Biochemist: How does a nanobody grip a surface crowded with lysines and arginines, with acidic residues scattered among them? Water already solvates such groups well, and that is the problem at this site on Thermotoga maritima glucokinase.

The target sequence is: MPKLKLIGVDLGGTTFSVGLVSEDGKILKKVTRDTLVENGKEDVIRRIAETILEVSDGEEAPYVGIGSPGSIDRENGIVRFSPNFPDWHNVPLTDELAKRTGKKVFLENDANAFVLGEKWFGAGRGHDHIVALTLGTGIGGGVVTHGYLLTGRDGIGAELGHVVVEPNGPMCNCGTRGCLEAVASATAIRRFLREGYKKYHSSLVYKLAGSPEKADAKHLFDAARQGDRFALMIRDRVVDALARAVAGYIHIFNPEIVIIGGGISRAGEILFGPLREKVVDYIMPSFVGTYEVVASPLVEDAGILGAASIIKERIGG

The starting nanobody is: EVQLVESGGGLVQPGGSLRLSCAASSFMFRWFDMYWVRQAPGKGLEWVSEISMDSGYTEYPDSVKGRFTISRDNAKNTLYLQMNSLRPEDTAVYYCAQDEYDEETGFYTFDVRGQGTLVTVSS

Structure prediction before any mutation:
């Protein structure tokens, strides 16, 4: 009996990706397309369905997992609202895709899909108590406790990127101030670098980037590794914000492991070394030695693997 | 809410000196560039000094350059302005402030500021 393949859909505002994934987490085929949100929801849904059929052509793959941004009703497969898709209000995404593909479709929030991907395929394997963050354009989070995804009463729990780490800090797109996302995301870093140019224009960050408009997290961490004073100041702010948030998650969830993914996590030890040290400053002594803080091993495939893991969670679980 | 509380103002003779202090709370002072601004009677706000979060950059308008010195102590969440060689035209309410960048206009504002401390330079 050949093993069934999994189909993972990583739905984003700019692009979506569809992957054919083996049961042990290997991506066998992958297609990425522009989402083209401006063409309307019917076009987006049609193009996702066409891509699912393309990726699975000739394969025994009866199930699809979808990670979607925004608020979702996972029981009914509905996207209630997503800031990436302003026209999407209570979209019956799984039913629409099932009609077009003939497959059974499961929906989860993209950040929750990320922690499930870590649970089934990543650093969370063998752990029942997992906290995961993705540090990208925004900051997503997910929690597994007692082996189960934490969803909350209304299915919207674990918004880990929106804990307040800087009282009266930078404005967050969620409408509050000082959220972790407003300090430690790629968007936050670009903002700090753009705002800092007037005073810090001699920083290596701007030489590496070529202009303040092009300066991003990669340039920040490259400059920080070389000892650039301004880059280290911003790195320290990011580390402090992350450490405060992670300490909170440790106290609330008592996790075995805290997994950090997304583009910023590629910074490596210039980020993770100081982060591990700073977390100890913010936790009760009884928590010292009870957790690990690690980079996600899933890298650029985390979205597809997270989406595919929804299938394993719903069926195999 | 951000709290900035200025102190150290008073009446001083021309040529005298004063040191202003600003106690900051309810935000993470060390991550913000800080400013002194002033408002003379019947006039708008005038920028007086700025200091970067690490104290590595300071700037002054020509009207006070060489006479005023901004400094900060991040461990005590305190901003300072040392004012020497004071002149009658320095008479104003002095405010400790943050800037906020307005992406739509491309300008910084000083809407986040304290209640101020009055400096009067008069014989």
């Amino acid at each position: 009996m050949p093993k069934l393949k999994l189909i993972g859909v990583d739905l984003g505002g700019t692009t979506f990706s569809v992957g054919l994934v083996s049961e042990d987490g290997k991506i066998l085929k992958k297609v990425t397309r522009d989402t083209l949100v401006e063409n309307g929801k019917e076009d987006v849904i049609r193009r996702i369905a066409e891509t699912i059929l393309e990726v699975s052509d000739g394969e025994e793959a009866p199930y699809v997992g979808i990670g979607s941004p925004g608020s979702i009703d996972r029981e009914n497969g509905i996207v209630r609202f997503s800031p990436n898709f302003p026209d999407w209000h209570n979209v019956p995404l799984t039913d629409e895709l099932a009609k077009r593909t003939g497959k059974k479709v499961f929906l989860e929030n993209d950040a929750n899909a990320f922690v499930l991907g870590e649970k089934w395929f990543g650093a969370g394997r063998g752990h029942d108590h997992i906290v995961a963050l993705t540090l990208g354009t925004g900051i997503g989070g997910g929690v597994v406790t007692h082996g189960y995804l934490l969803t909350g009463r209304d299915g919207i729990g674990a918004e880990l990127g929106h804990v307040v780490v800087e009282p009266n800090g930078p404005m967050c797109n969620c409408g509050t101030r000082g959220c972790l996302e407003a300090v430690a995301s790629a968007t936050a870093i670009r903002r700090f670098l753009r705002e800092g140019y007037k005073k810090y224009h001699s920083s290596l960050v701007y030489k590496l980037a070529g202009s303040p408009e092009k300066a991003d997290a990669k340039h920040l961490f490259d400059a920080a590794r070389q000892g650039d004073r301004f880059a280290l100041m911003i790195r320290d702010r990011v580390v402090d914000a992350l450490a405060r948030a992670v300490a909170g998650y440790i106290h609330i969830f008592n996790p075995e492991i805290v997994i950090i993914g997304g583009g910023i996590s590629r910074a490596g030890e210039i980020l993770f070394g100081p982060l591990r040290e700073k977390v100890v400053d913010y936790i009760m002594p009884s928590f010292v030695g009870t957790y690990e803080v690690v980079a996600s091993p899933l890298v650029e495939d985390a979205g597809i693997l997270g989406a595919a893991s929804i299938i394993k969670e719903r069926i195999g679980g | 809410e951000v709290q900035l509380v200025e102190s150290g103002g008073g009446l001083v003779q021309p040529g005298g000196s004063l040191r202003l202090s600003c106690a900051a709370s309810s935000f993470m002072f060390r991550w913000f560039d800080m400013y002194w601004v002033r408002q003379a009677p019947g006039k708008g706000l005038e920028w007086v000094s700025e200091i970067s979060m690490d104290s590595g950059y300071t700037e002054y308008p020509d009207s006070v350059k060489g006479r005023f010195t901004i400094s900060r102590d991040n461990a005590k969440n305190t901003l300072y302005l040392q004012m020497n060689s004071l002149r009658p035209e320095d008479t104003a309410v002095y405010y400790c402030a943050q800037d906020e960048y307005d992406e739509e206009t491309g300008f910084y504002t000083f809407d986040v500021r304290g209640q101020g401390t009055l400096v009067t330079v008069s014989s």

Structural biologist: It has to replace that water with suitable partners, across both helices and loops. The structures and binding changes here all come from a model's assessment of each variant, not from measurement. Numbering runs sequentially along each chain and follows no antibody scheme. Each round is compared with the parent, the best design up to that point.

Biochemist: What does Q98I, in CDR3, do?

Structural biologist: It is predicted to diminish binding. The binder's Q98 has no steady target contact, yet with isoleucine the nanobody cannot be placed reliably. The contacts don't explain this, and the starting design remains the parent.

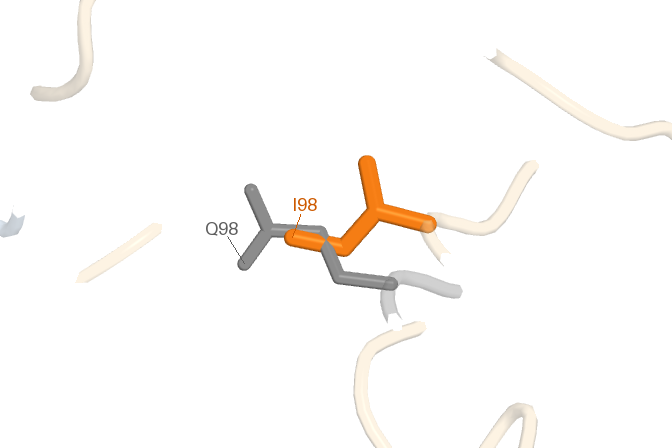
Q98I is shown with the old side chain gray and the new one orange; target residues, blue in these close-ups, are too distant to appear here. Each close-up shows one of several predicted models, with close polar atoms joined by dashes; the description keeps to bonds found in a majority of the models.

Biochemist: And E50R, in CDR2?

Structural biologist: This mutation is predicted to impair binding, so it is dropped. E50 rests against the target's K199 and forms a salt bridge with it, whereas the arginine variant has no dependable pose. Putting a positive charge beside that lysine probably turns attraction into repulsion.

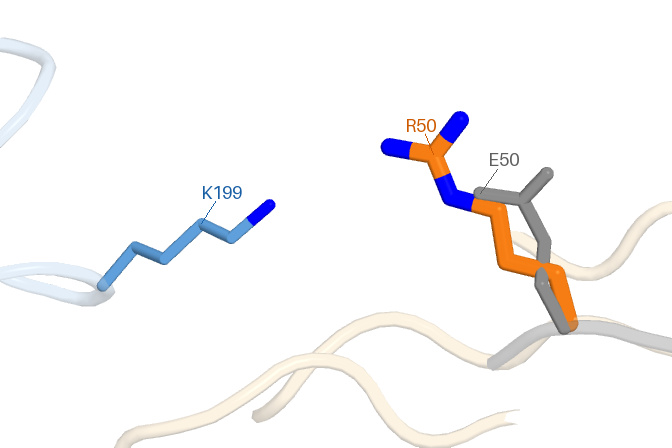
E50R is shown with target K199, the old binder overlaid on the new pose.

Biochemist: What about W31K, in CDR1?

Structural biologist: The prediction is diminished binding. W31 lies against the target's D236 and R237, with a backbone hydrogen bond to R237. With lysine, the binding mode becomes uncertain. A thin, flexible chain presumably cannot replace the broad indole surface, and tryptophan stays.

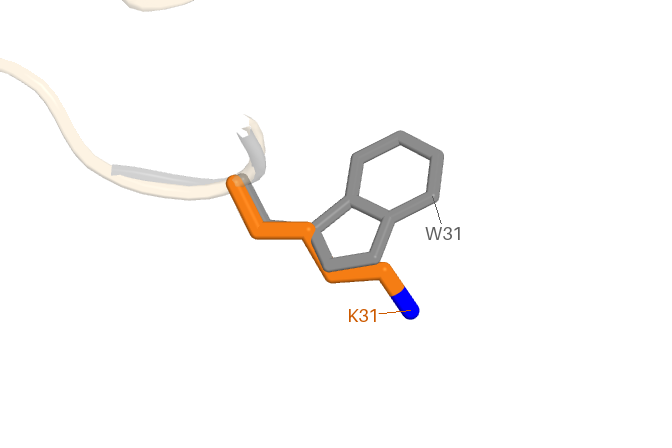
W31K is shown with the old binder overlaid on the new pose.

Biochemist: Back at position 98, how does Q98R fare?

Structural biologist: It is predicted to boost binding greatly, and this variant becomes the parent. Where glutamine had no steady partner, arginine hydrogen-bonds to the backbone of the target's N168. Elsewhere, the binder's W31 gains contact with target D240, and its E103 with target R191. Arginine's reach and hydrogen-bond donors, which isoleucine lacks, may anchor the target loop. That apparently outweighs two like-charge approaches: binder R98 near target R177, and binder E103 near target E195.

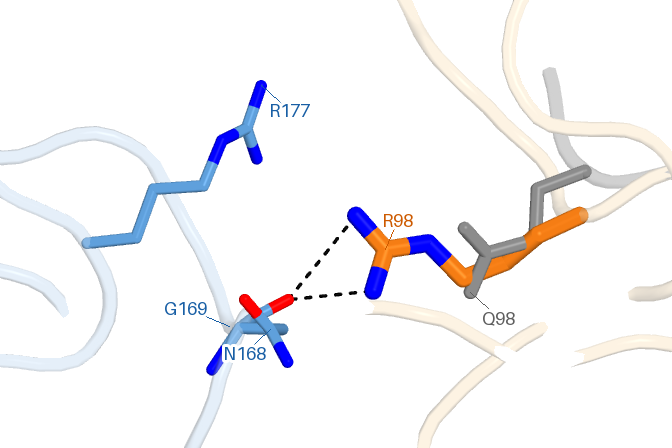
Q98R is shown with target N168, G169 and R177.

Biochemist: What happens with F32T, in CDR1?

Structural biologist: Threonine is predicted to impair binding and is not kept. F32 sits against the target's G169, where the absence of a side chain lets a ring approach the backbone. Threonine makes no lasting contact. The binder also loses W31's backbone hydrogen bond, M28's contact with target R244 and Y57's with target K199, so the ring may help organize the interface.

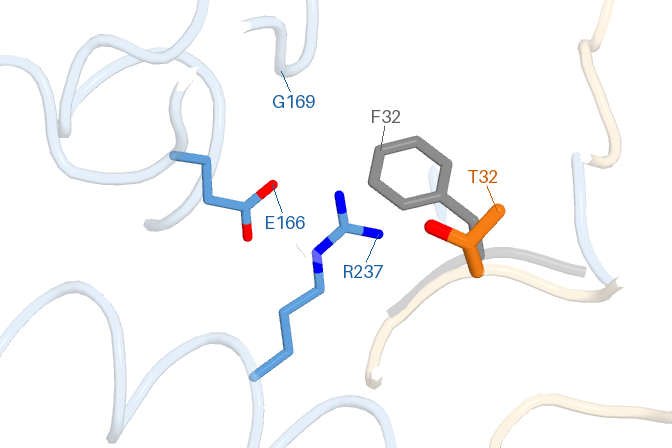
F32T is shown with target E166, G169 and R237.

Biochemist: And F32H at the same position?

Structural biologist: Predicted binding is essentially unchanged, so the parent stands. Histidine also gives up the G169 contact, which suggests that a flat ring matters more than that particular contact. Other shifts may offset each other: the binder's E103 loses its salt bridge to target R194, for example, while its Y108 settles against target E195.

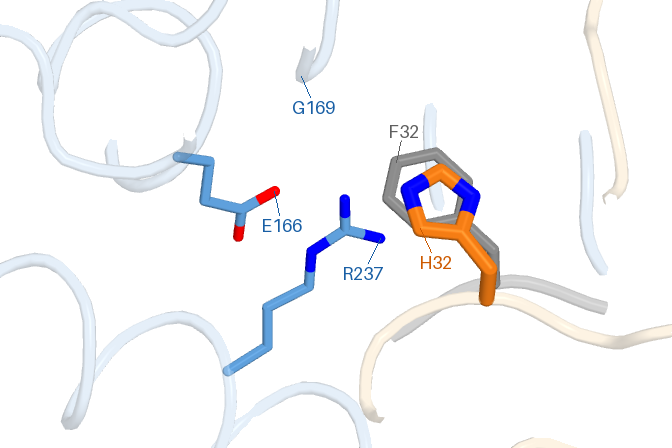
F32H is shown with target E166, G169 and R237.

Biochemist: How does E50V compare with the parent?

Structural biologist: It is predicted to diminish binding sharply. Valine cannot form the salt bridge to target K199, and no convincing complex emerges. Since both a neutral and a positive replacement fare poorly, the carboxylate itself seems to matter. E50 is retained.

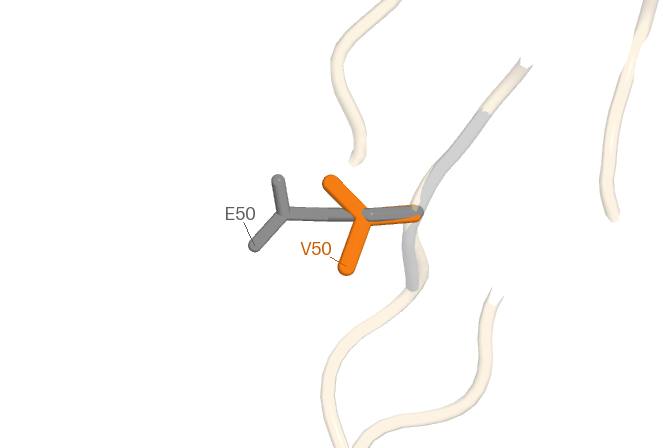
E50V is shown with the old binder overlaid on the new pose.

Biochemist: What does F32Y give?

Structural biologist: Tyrosine is predicted to improve binding, and it is carried forward. It trades phenylalanine's contact with G169 for a hydrogen bond to the target's R237, although binder Y57 slips off target K199. The likely advantage is that it keeps the ring while offering a hydroxyl to polar surroundings.

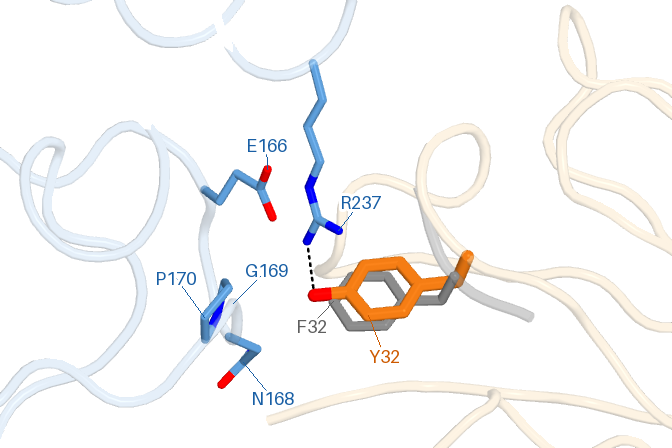
F32Y is shown with target E166, N168, G169, P170 and R237.

Biochemist: Staying in CDR1, what about M28F?

Structural biologist: It makes no appreciable difference to predicted binding, and methionine stays. Both side chains lie against the target's E166, P167 and R244. That patch, a proline beside the carbon stems of two charged residues, seems to accept more than one hydrophobic shape.

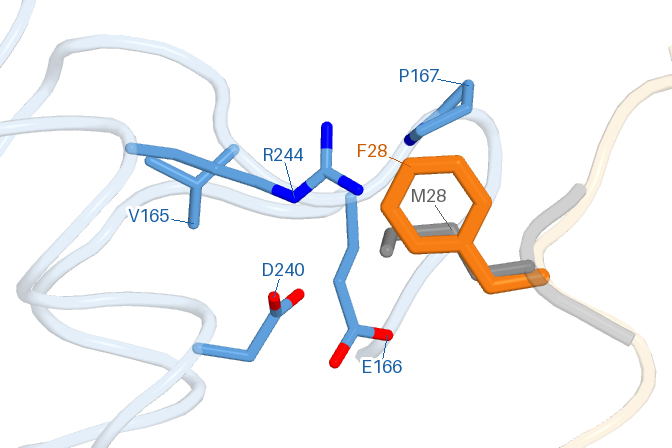
M28F is shown with target V165, E166, P167, D240 and R244.

Biochemist: And the pair M28V/W31K?

Structural biologist: Together they are predicted to impair binding severely, so neither is kept. In the parent, M28 covers that same patch and W31 spans target D236, R237 and D240. The variant has no trustworthy placement. W31K was unfavorable alone on an earlier parent, making it a suspect, but valine's share is unknown.

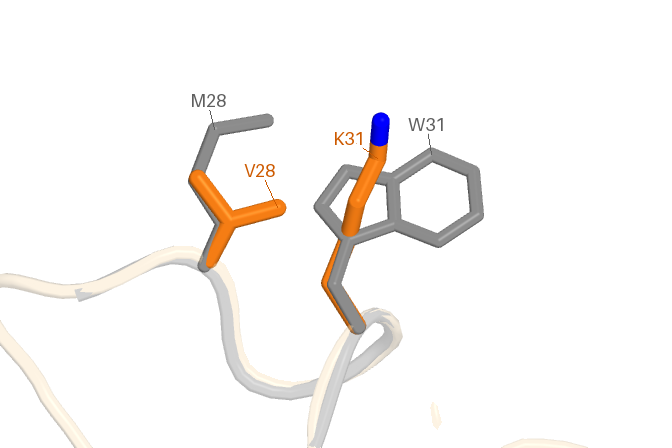
M28V/W31K is shown with the old binder overlaid on the new pose.

Biochemist: How does the round with M28L/F107E go?

Structural biologist: This pair is predicted to boost binding, and both mutations enter the parent. Leucine keeps methionine's contacts. In CDR3, F107 had no steady partner, while glutamate forms a salt bridge with the target's K198. The binder's Y32 also adds a hydrogen bond to target E166. The new charge pair is a plausible cause, but neither mutation appears alone, so the credit cannot be divided.

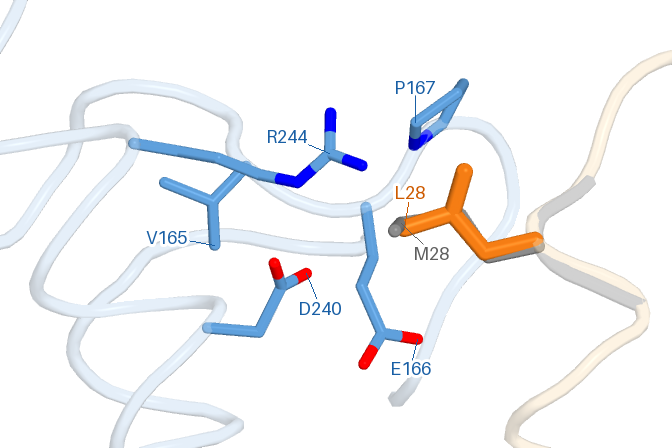
M28L is shown with target V165, E166, P167, D240 and R244.

Biochemist: What comes of L28E/S52F?

Structural biologist: Binding is predicted to diminish, leaving the parent in place. Glutamate forms a salt bridge with target R244 and still touches E166, but loses leucine's contact with P167. In CDR2, serine touched target Y200, and phenylalanine reaches K199 too. Meanwhile, the binder loses W31's backbone hydrogen bond and Y32's bond to target E166. Disturbing CDR1 may cost more than the additions repay, though either mutation could be responsible.

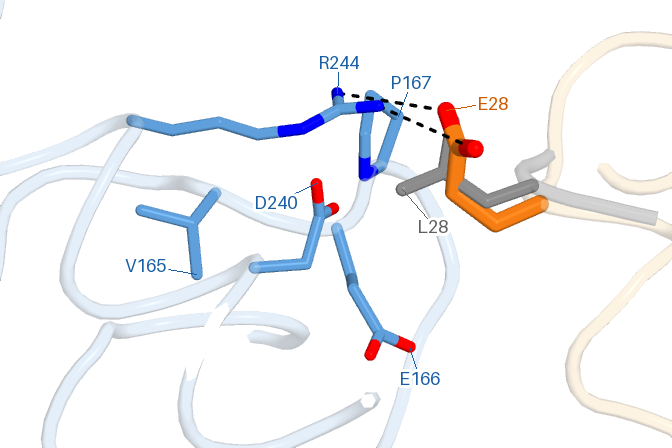
L28E is shown with target V165, E166, P167, D240 and R244.

Biochemist: What about G56D/D99W?

Structural biologist: They are predicted to impair binding substantially and are set aside. In CDR2, G56 only grazes the target's R229, and aspartate makes a salt bridge there. In CDR3, however, D99's salt bridge to target K199 gives way to a tryptophan with no stable partner, and binder D33 loses its hydrogen bond to target Y200. Removing an acid from K199 would echo the results at position 50, but this pair doesn't isolate that effect.

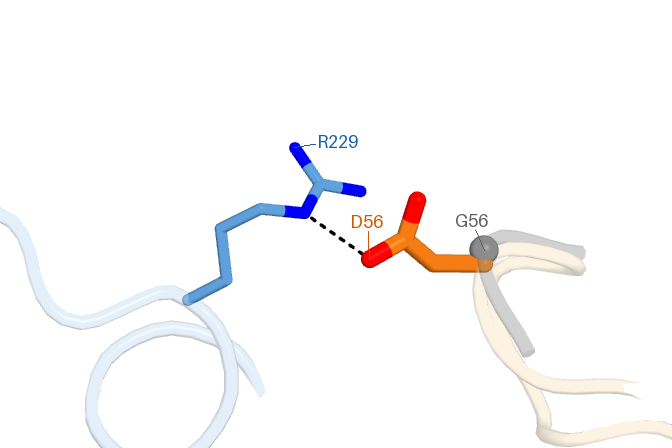
G56D is shown with target R229.

Biochemist: And F27Y, in CDR1?

Structural biologist: That one hydroxyl is predicted to diminish binding greatly, so phenylalanine stays. F27 only brushes the target's P167 and N168, whereas tyrosine hydrogen-bonds to target K278. The binder's S26 loses its backbone hydrogen bond to target N168, and its L28 leaves target R244. The new bond may favor a shifted pose that fits less well.

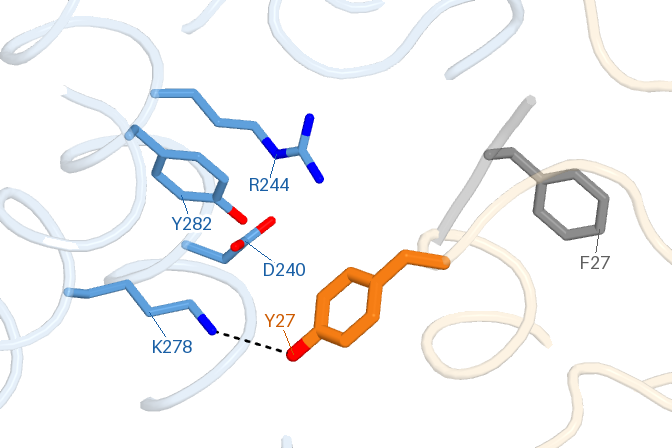
F27Y is shown with target D240, R244, K278 and Y282, the old binder overlaid on the new pose.

Biochemist: Which design comes out best overall?

Structural biologist: The one carrying M28L/F32Y/Q98R/F107E, a combination predicted to improve binding greatly over the start, with a confidently modelled interface.

Its sequence is: EVQLVESGGGLVQPGGSLRLSCAASSFLFRWYDMYWVRQAPGKGLEWVSEISMDSGYTEYPDSVKGRFTISRDNAKNTLYLQMNSLRPEDTAVYYCARDEYDEETGEYTFDVRGQGTLVTVSS

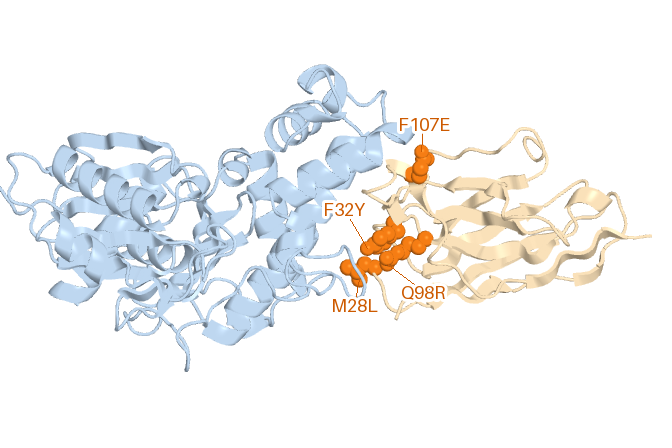
The whole final complex shows the target in pale blue, the binder in pale orange and the side chains that differ from the start as orange spheres.

Biochemist: So what does this target want from a binder?

Structural biologist: The predictions favor acids facing the basic residues of its helices. The binder's D33 and D99 pair with target K199, and its D54, E103 and E107 pair with target R229, R194 and K198, respectively. They also favor keeping binder E50, although its salt bridge is not evident in the final complex.

In CDR1, they favor tryptophan at 31 against target D236, R237 and D240, tyrosine at 32 bonding to target E166 and R237, and a sizeable hydrophobic residue at 28 over target P167. In CDR3, they favor arginine at 98, reaching the backbone of target N168.

They argue against lysine at 31, threonine at 32, isoleucine at 98, tyrosine at 27, and removing acids around target K199. In these models, a new salt bridge or hydrogen bond is no guarantee of improvement when established contacts are lost along with it.